Interviewer: What chemical problem does this site pose?

Designer: The target, a bacterial GIY-YIG nuclease family protein, presents greasy side chains beside charged ones, along with exposed strand backbone. A nanobody must cover the hydrophobic surface while satisfying those polar groups. Every structure and every gain, loss or tie here is computed, not measured.

Interviewer: Here is the target: MDGGLYLLLLRLDEPEEITVGRLGRFEFPSGYYIYVGRAKRGLYSRAARHRRGSKRPRWHIDYLRERADWVGVEVRFGQDGECELARKVAELPGAEELVPGFGSSDCGCRTHLFYFRKLPWEEM

And the starting nanobody: EVQLVESGGGLVQAGGSLRLSCAASGSNFRFSAKRWYRQAPGKQRELVASIFVIGLTEYVDSVKGRFTISRDNAENTLYLQMNSLKPEDTAVYYCWDQPFDNPDAEYWGQGTQVTVSS

Folding the sequences together gives this model.
Amino acid sequence: MDGGLYLLLLRLDEPEEITVGRLGRFEFPSGYYIYVGRAKRGLYSRAARHRRGSKRPRWHIDYLRERADWVGVEVRFGQDGECELARKVAELPGAEELVPGFGSSDCGCRTHLFYFRKLPWEEM
Amino acid sequence: EVQLVESGGGLVQAGGSLRLSCAASGSNFRFSAKRWYRQAPGKQRELVASIFVIGLTEYVDSVKGRFTISRDNAENTLYLQMNSLKPEDTAVYYCWDQPFDNPDAEYWGQGTQVTVSS
Repeated sequence: MDGGLYLLLLRLDEPEEITVGRLGRFEFPSGYYIYVGRAKRGLYSRAARHRRGSKRPRWHIDYLRERADWVGVEVRFGQDGECELARKVAELPGAEELVPGFGSSDCGCRTHLFYFRKLPWEEM
Repeated sequence: EVQLVESGGGLVQAGGSLRLSCAASGSNFRFSAKRWYRQAPGKQRELVASIFVIGLTEYVDSVKGRFTISRDNAENTLYLQMNSLKPEDTAVYYCWDQPFDNPDAEYWGQGTQVTVSS
């Protein structure tokens, strides 16, 4: 199977208040959002789906994607390390966790969505 | 279209060092995943080192502690610093780029030869 991990990068140009399915309504400041996800199979198809701007919501990230601009995605084949990757993103300078429980039902992480005022690698 | 040009290869004695460079053009360098691969004669191409768009690095066990992958976003250049070189490091080294906005695409350089003599 062709599954693996992915990192989505989205940009929100204006602050927005967004209802994220049953999690509730949250304020999303302008800036950058990194989302850590996993596909059991069809990793490229999953990435392509997230790139599409208009679709029926299925996951928490879909509610944010409806409002935020696509910047890109990095993929890595292999089933291991989703929670480890999320933890590494959480440790990047400037990472903020605005929405507890966002996309994290399959692992013990608090959230898989991380907000950045500035892109972390631009500081490097 | 992305173009990748490796340089810095050559002949070096065991224990020596080399720094490989990969100059990238036609891409948004800060928004791509980058890797070094190598291929020894008669063997399959193998991953050597990776750097994620977010800056995290990974290495194959045989080069950990000896090789360092890095990037210079201002110069659009990927590096592989190779220290404590061994004859088994002899290979053609290739840089690899996957654009962040088109993950279906991958681009390869033409390679640079590294030969480590005993």

Numbering is sequential along each chain, with no antibody scheme. The first trial is I54→V, in the binder's CDR2. What consequence do you predict for engagement?

Designer: Probably no change. Valine keeps isoleucine's contacts with target L7, L92 and W121 and adds I34, so the shorter side chain seems sufficient. The starting design remains the incumbent, our running best.

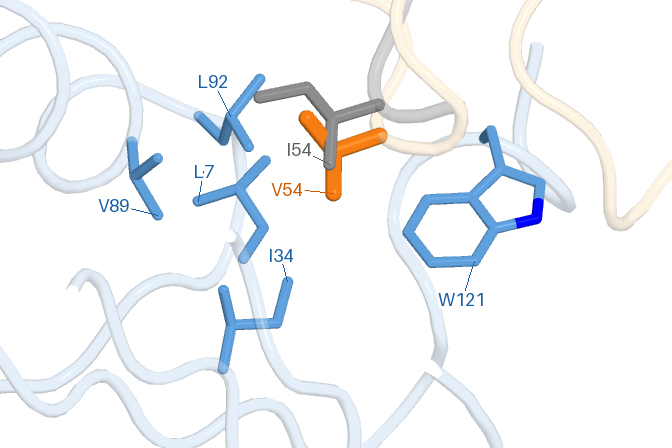
I54→V near target L7, L92 and W121, with the old side chain gray, the new orange and target residues blue. Throughout, dashed lines are the polar contacts of just the one model drawn; some don't hold up in repeat predictions, and the text doesn't count them.

Interviewer: After I54→L, is binding more or less avid?

Designer: Less, the prediction says. Leucine touches target I34, L92 and W121 but loses L7. Branching next to the backbone, as in isoleucine and valine, may fit better. We keep isoleucine.

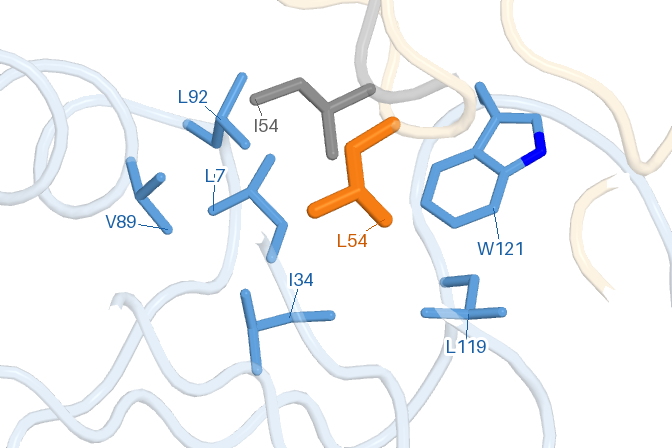
I54→L among target L7, I34, L92 and W121.

Interviewer: Should I prioritize R35→F, in CDR1?

Designer: No, predicted binding falls. Arginine only grazes target V75, while phenylalanine rests against target R76. But binder F100 loses its backbone hydrogen bond to target V73, suggesting the ring disturbs CDR3. It is dropped.

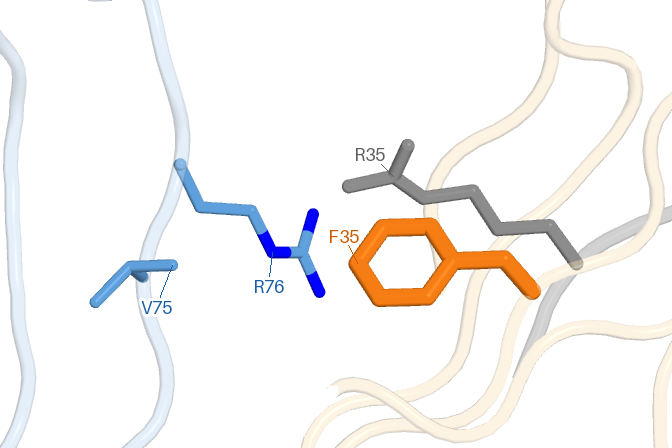
R35→F beside target V75 and R76.

Interviewer: Tell me if P99→H with P103→S, in CDR3, compromises binding.

Designer: Yes, it is expected to. P99 brushes target V73, and P103 lies against V73 and V75; neither replacement keeps steady contact. Binder F100 also loses its backbone bond. The rigid prolines may shape the loop, though this trial cannot separate their roles. Both stay.

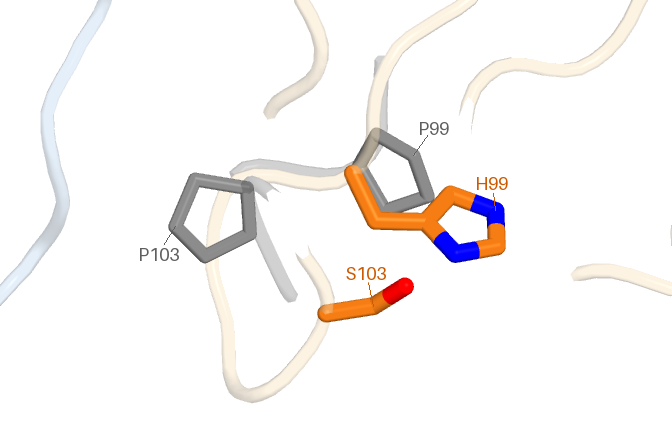
P99→H and P103→S, with the old binder overlaid on the new pose.

Interviewer: Does the nanobody bind better with F100→W?

Designer: About the same, as modelled. Tryptophan preserves the packing on target L9 and G72 through E74, and the backbone bond to V73. It also reaches L7 and hydrogen-bonds to E74, to no evident benefit, so the incumbent stands.

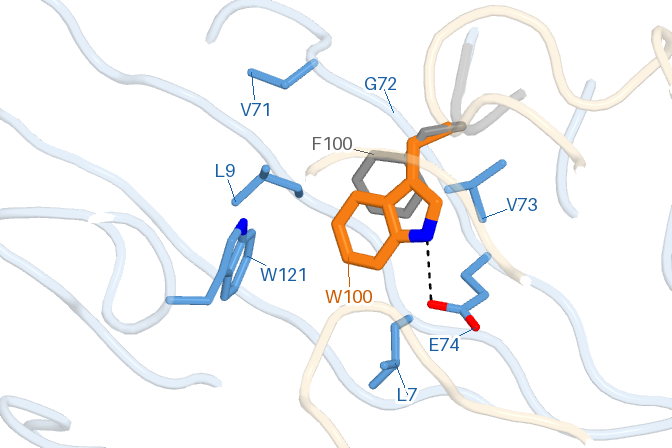
F100→W with target L7, L9, V73 and E74.

Interviewer: Is F52→M, in CDR2, better, worse or the same?

Designer: Better, by prediction. Methionine retains the ring's contacts with target L7, E74 and R76 and adds L85. A flexible chain plausibly settles between these residues more easily. This becomes the incumbent.

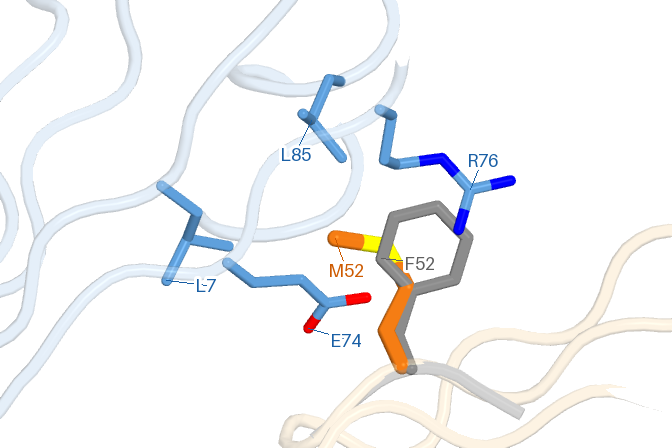
F52→M among target L7, E74, R76 and L85.

Interviewer: Predict what R35→G with S50→T does to engagement.

Designer: Probably nothing. In the incumbent, R35 hydrogen-bonds to the backbone of target V75, and S50, in CDR2, to target R76. Both bonds vanish, while binder P103 gains contact with target Y44. Perhaps water replaces such bonds cheaply. Neither mutation is kept.

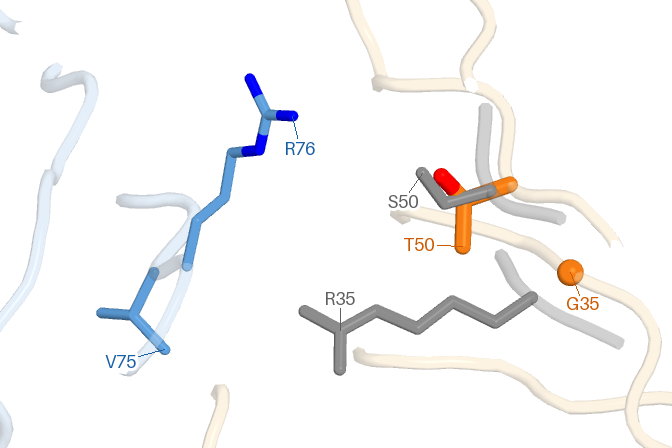
R35→G and S50→T near target V75 and R76.

Interviewer: More or less avid after F31→N with A33→Q, in CDR1?

Designer: Less avid, the model suggests. Position 31 trades packing on target L119 and E122 for hydrogen bonds to W121 and E122. Q33 still touches target E74 and bonds to V75's backbone, which binder Q98 releases. The new bonds may not repay the lost ring, but either mutation could be responsible. Both are discarded.

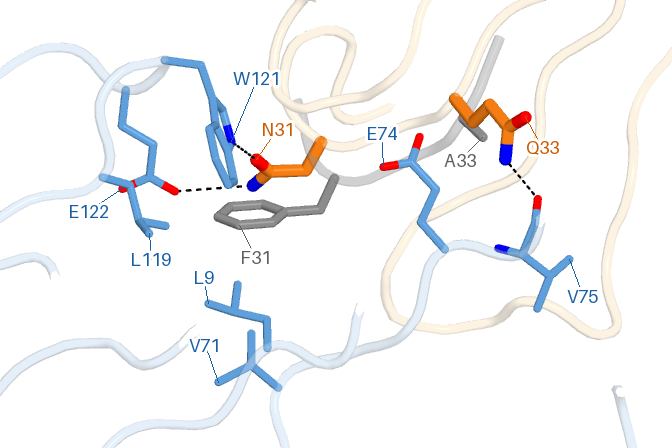
F31→N and A33→Q with target E74, V75, L119, W121 and E122.

Interviewer: Should I prioritize I54→V, now alongside M52?

Designer: Yes, predicted binding rises. Valine touches the same target L7, L92 and W121 as isoleucine, and binder R30 gains a salt bridge to target E122. That bridge also appears in the earlier, neutral valine trial, so contacts don't explain the difference. V54 joins the incumbent.

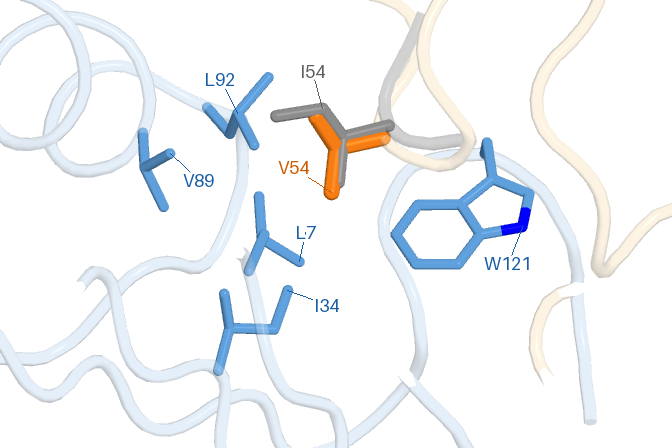
I54→V in the M52 design, near target L7, L92 and W121.

Interviewer: Does V53→A with F100→Y compromise binding?

Designer: Yes, severely, in the prediction. Alanine keeps the backbone bond to target E74 but loses W121. Tyrosine adds a hydrogen bond to E74 and gives up target V71, and the binder's R30 salt bridge disappears. Uncovering W121 or introducing a hydroxyl could be costly; the pair leaves that unresolved. Neither is retained.

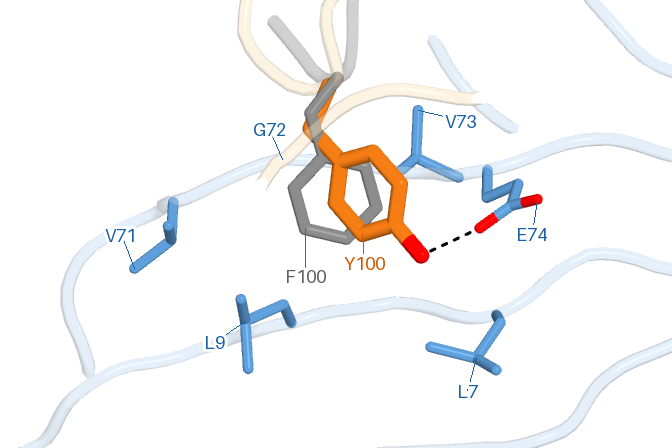
F100→Y with target L9, V71, V73 and E74.

Interviewer: Is binding better with R30→D, in CDR1?

Designer: No, computed binding is about the same. Arginine has a backbone bond to target W121 and the bridge to E122; aspartate merely skims W121. Tolerating a charge reversal suggests the bridge contributes little. The incumbent keeps R30.

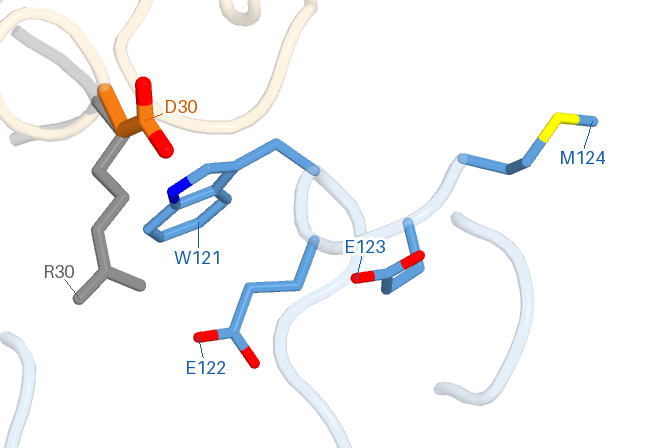
R30→D beside target W121 and E122.

Interviewer: Is M52→Y better, worse or the same as the incumbent?

Designer: Far worse, as predicted binding goes. Tyrosine keeps target E74, R76 and L85 and picks up L7, so lost contacts aren't the explanation. Since phenylalanine also trails methionine, a rigid ring may fit poorly here. Methionine stays.

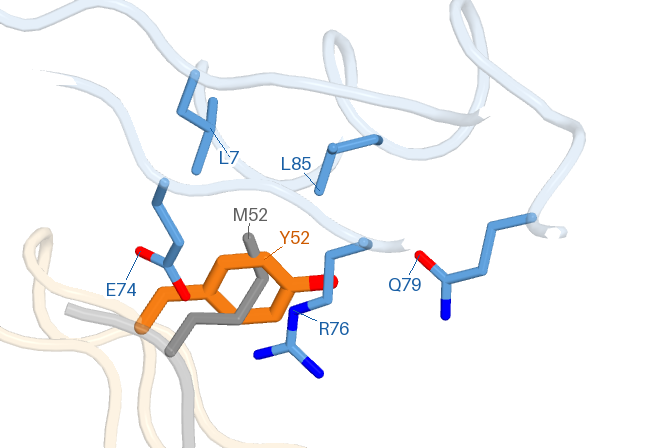
M52→Y among target L7, E74, R76 and L85.

Interviewer: What do you predict for F31→G with V53→Q?

Designer: Probably much weaker engagement. F31 covers target L9, V71, L119 and E122, whereas glycine hardly reaches W121. Glutamine preserves valine's contacts with target E74 and W121. The missing ring is the likelier cause, though it isn't tested alone. The incumbent holds.

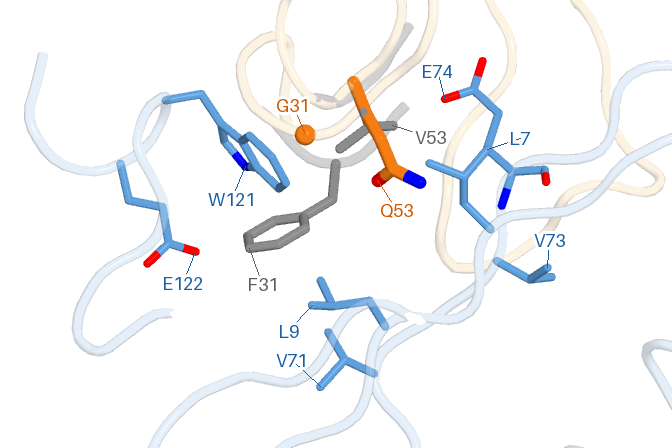
F31→G and V53→Q near target L9, V71, E74 and W121.

Interviewer: After F100→I with D101→F, in CDR3, is binding more or less avid?

Designer: More avid, the model indicates. Isoleucine loses target V71 but keeps the other packing and the backbone bond to V73. D101 has a backbone hydrogen bond to target R51; F101 instead lies against R51 and W70, with a backbone bond to W70. Broader nonpolar coverage may help, but the credit belongs to the pair, and both carry forward.

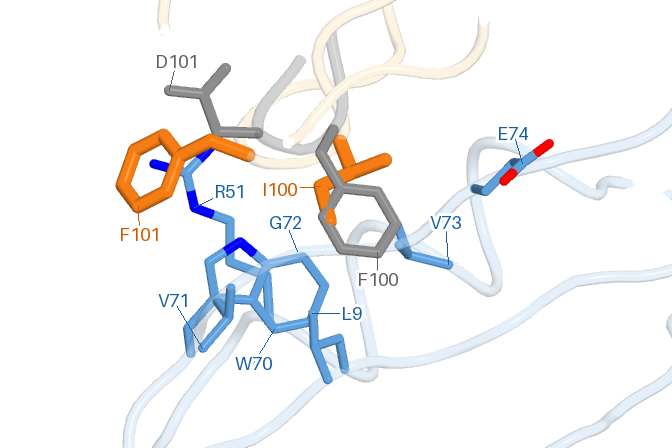
F100→I and D101→F with target L9, R51, W70 and V73.

Interviewer: Should I prioritize M52→F with I100→F?

Designer: No, expected binding falls sharply. F52 loses target R76. F100 regains target V71, while binder F101 leaves target R51, and binder framework residue N73 loses its bond to target W121's backbone. This agrees with methionine's earlier advantage, although adjacent rings at 100 and 101 might also crowd each other. M52 and I100 remain.

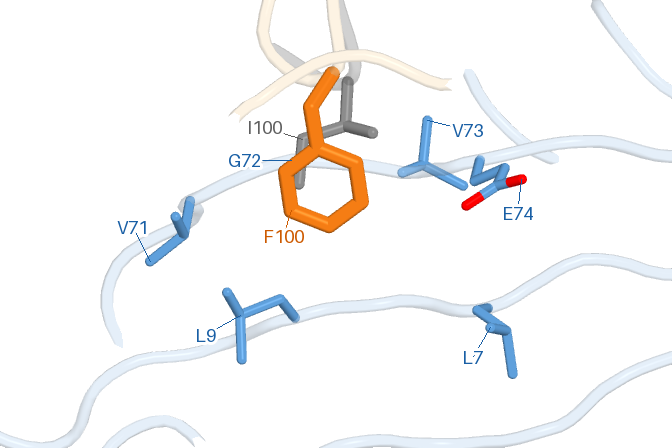
I100→F near target L9, V71, V73 and E74.

Interviewer: Tell me if P103→R compromises binding.

Designer: It does, computationally. Arginine keeps proline's contact with target V73 and adds Y44 and A47, including a backbone bond to Y44. However, binder F101 lets go of target R51 and W70. As with the serine variant, removing proline may unsettle the loop, so proline stays.

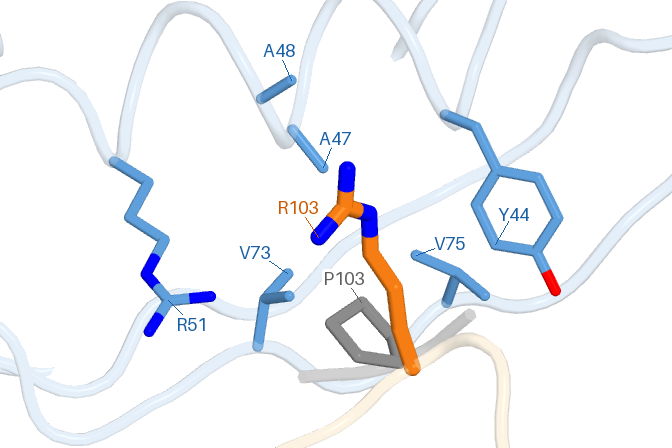
P103→R beside target Y44, A47 and V73.

Interviewer: Does it bind better with S50→D and D104→S?

Designer: Yes, it is predicted to. S50 only brushes target R76 here, whereas aspartate forms a salt bridge with it, despite sitting near the like-charged target E74. In CDR3, serine touches target Y44 just as D104 does. The bridge is a plausible reason, but neither mutation is isolated. Both are kept.

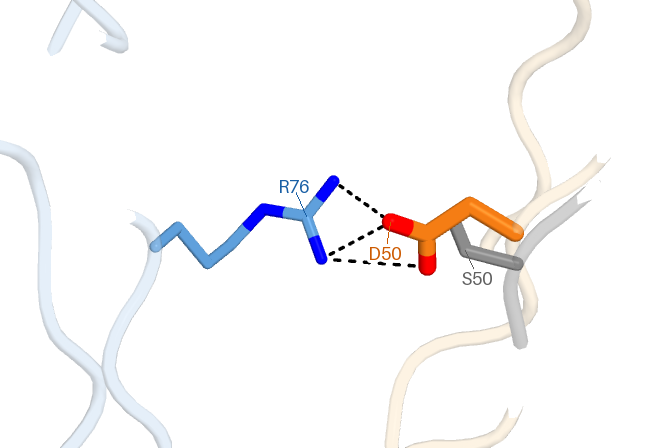
S50→D beside target R76.

Interviewer: Which design comes out best overall?

Designer: This last one, carrying S50→D, F52→M, I54→V, F100→I, D101→F and D104→S. Its predicted binding is far better than the starting design's, and the modelled interface is confident.

The final sequence is: EVQLVESGGGLVQAGGSLRLSCAASGSNFRFSAKRWYRQAPGKQRELVADIMVVGLTEYVDSVKGRFTISRDNAENTLYLQMNSLKPEDTAVYYCWDQPIFNPSAEYWGQGTQVTVSS

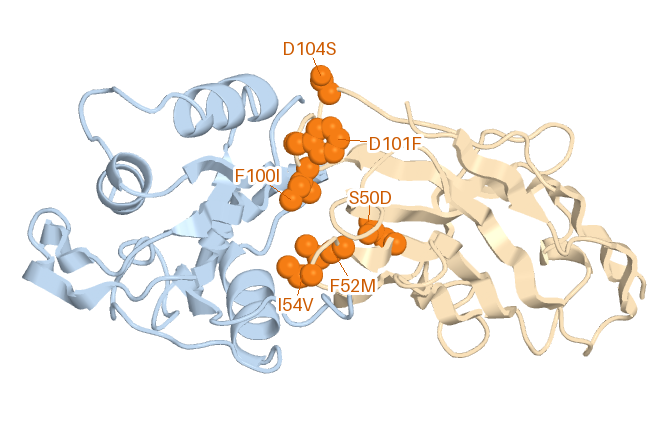
The final complex, with the target pale blue, the binder pale orange and side chains that differ from the start as orange spheres.

Interviewer: What does this target want from a binder?

Designer: The predictions favor hydrophobic packing around backbone hydrogen bonds. In CDR2, that means flexible methionine at 52 against target L7 and L85, valine at 53 bonding through its backbone to target E74, and a small branched residue at 54 against target L92 and W121. CDR1's F31 covers target L9 and L119.

In CDR3, they favor a hydrophobic residue at 100, backbone-paired with target V73, and proline at 103. I100 with F101 does well, although F101's contacts don't persist in the final model. Binder D50, introduced with S104, joins E58 in pairing with target R76.

They disfavor rings at 35 and 52, leucine at 54, and the variants that remove F31 or the CDR3 prolines. Extra hydrogen bonds alone are no guarantee of stronger predicted binding.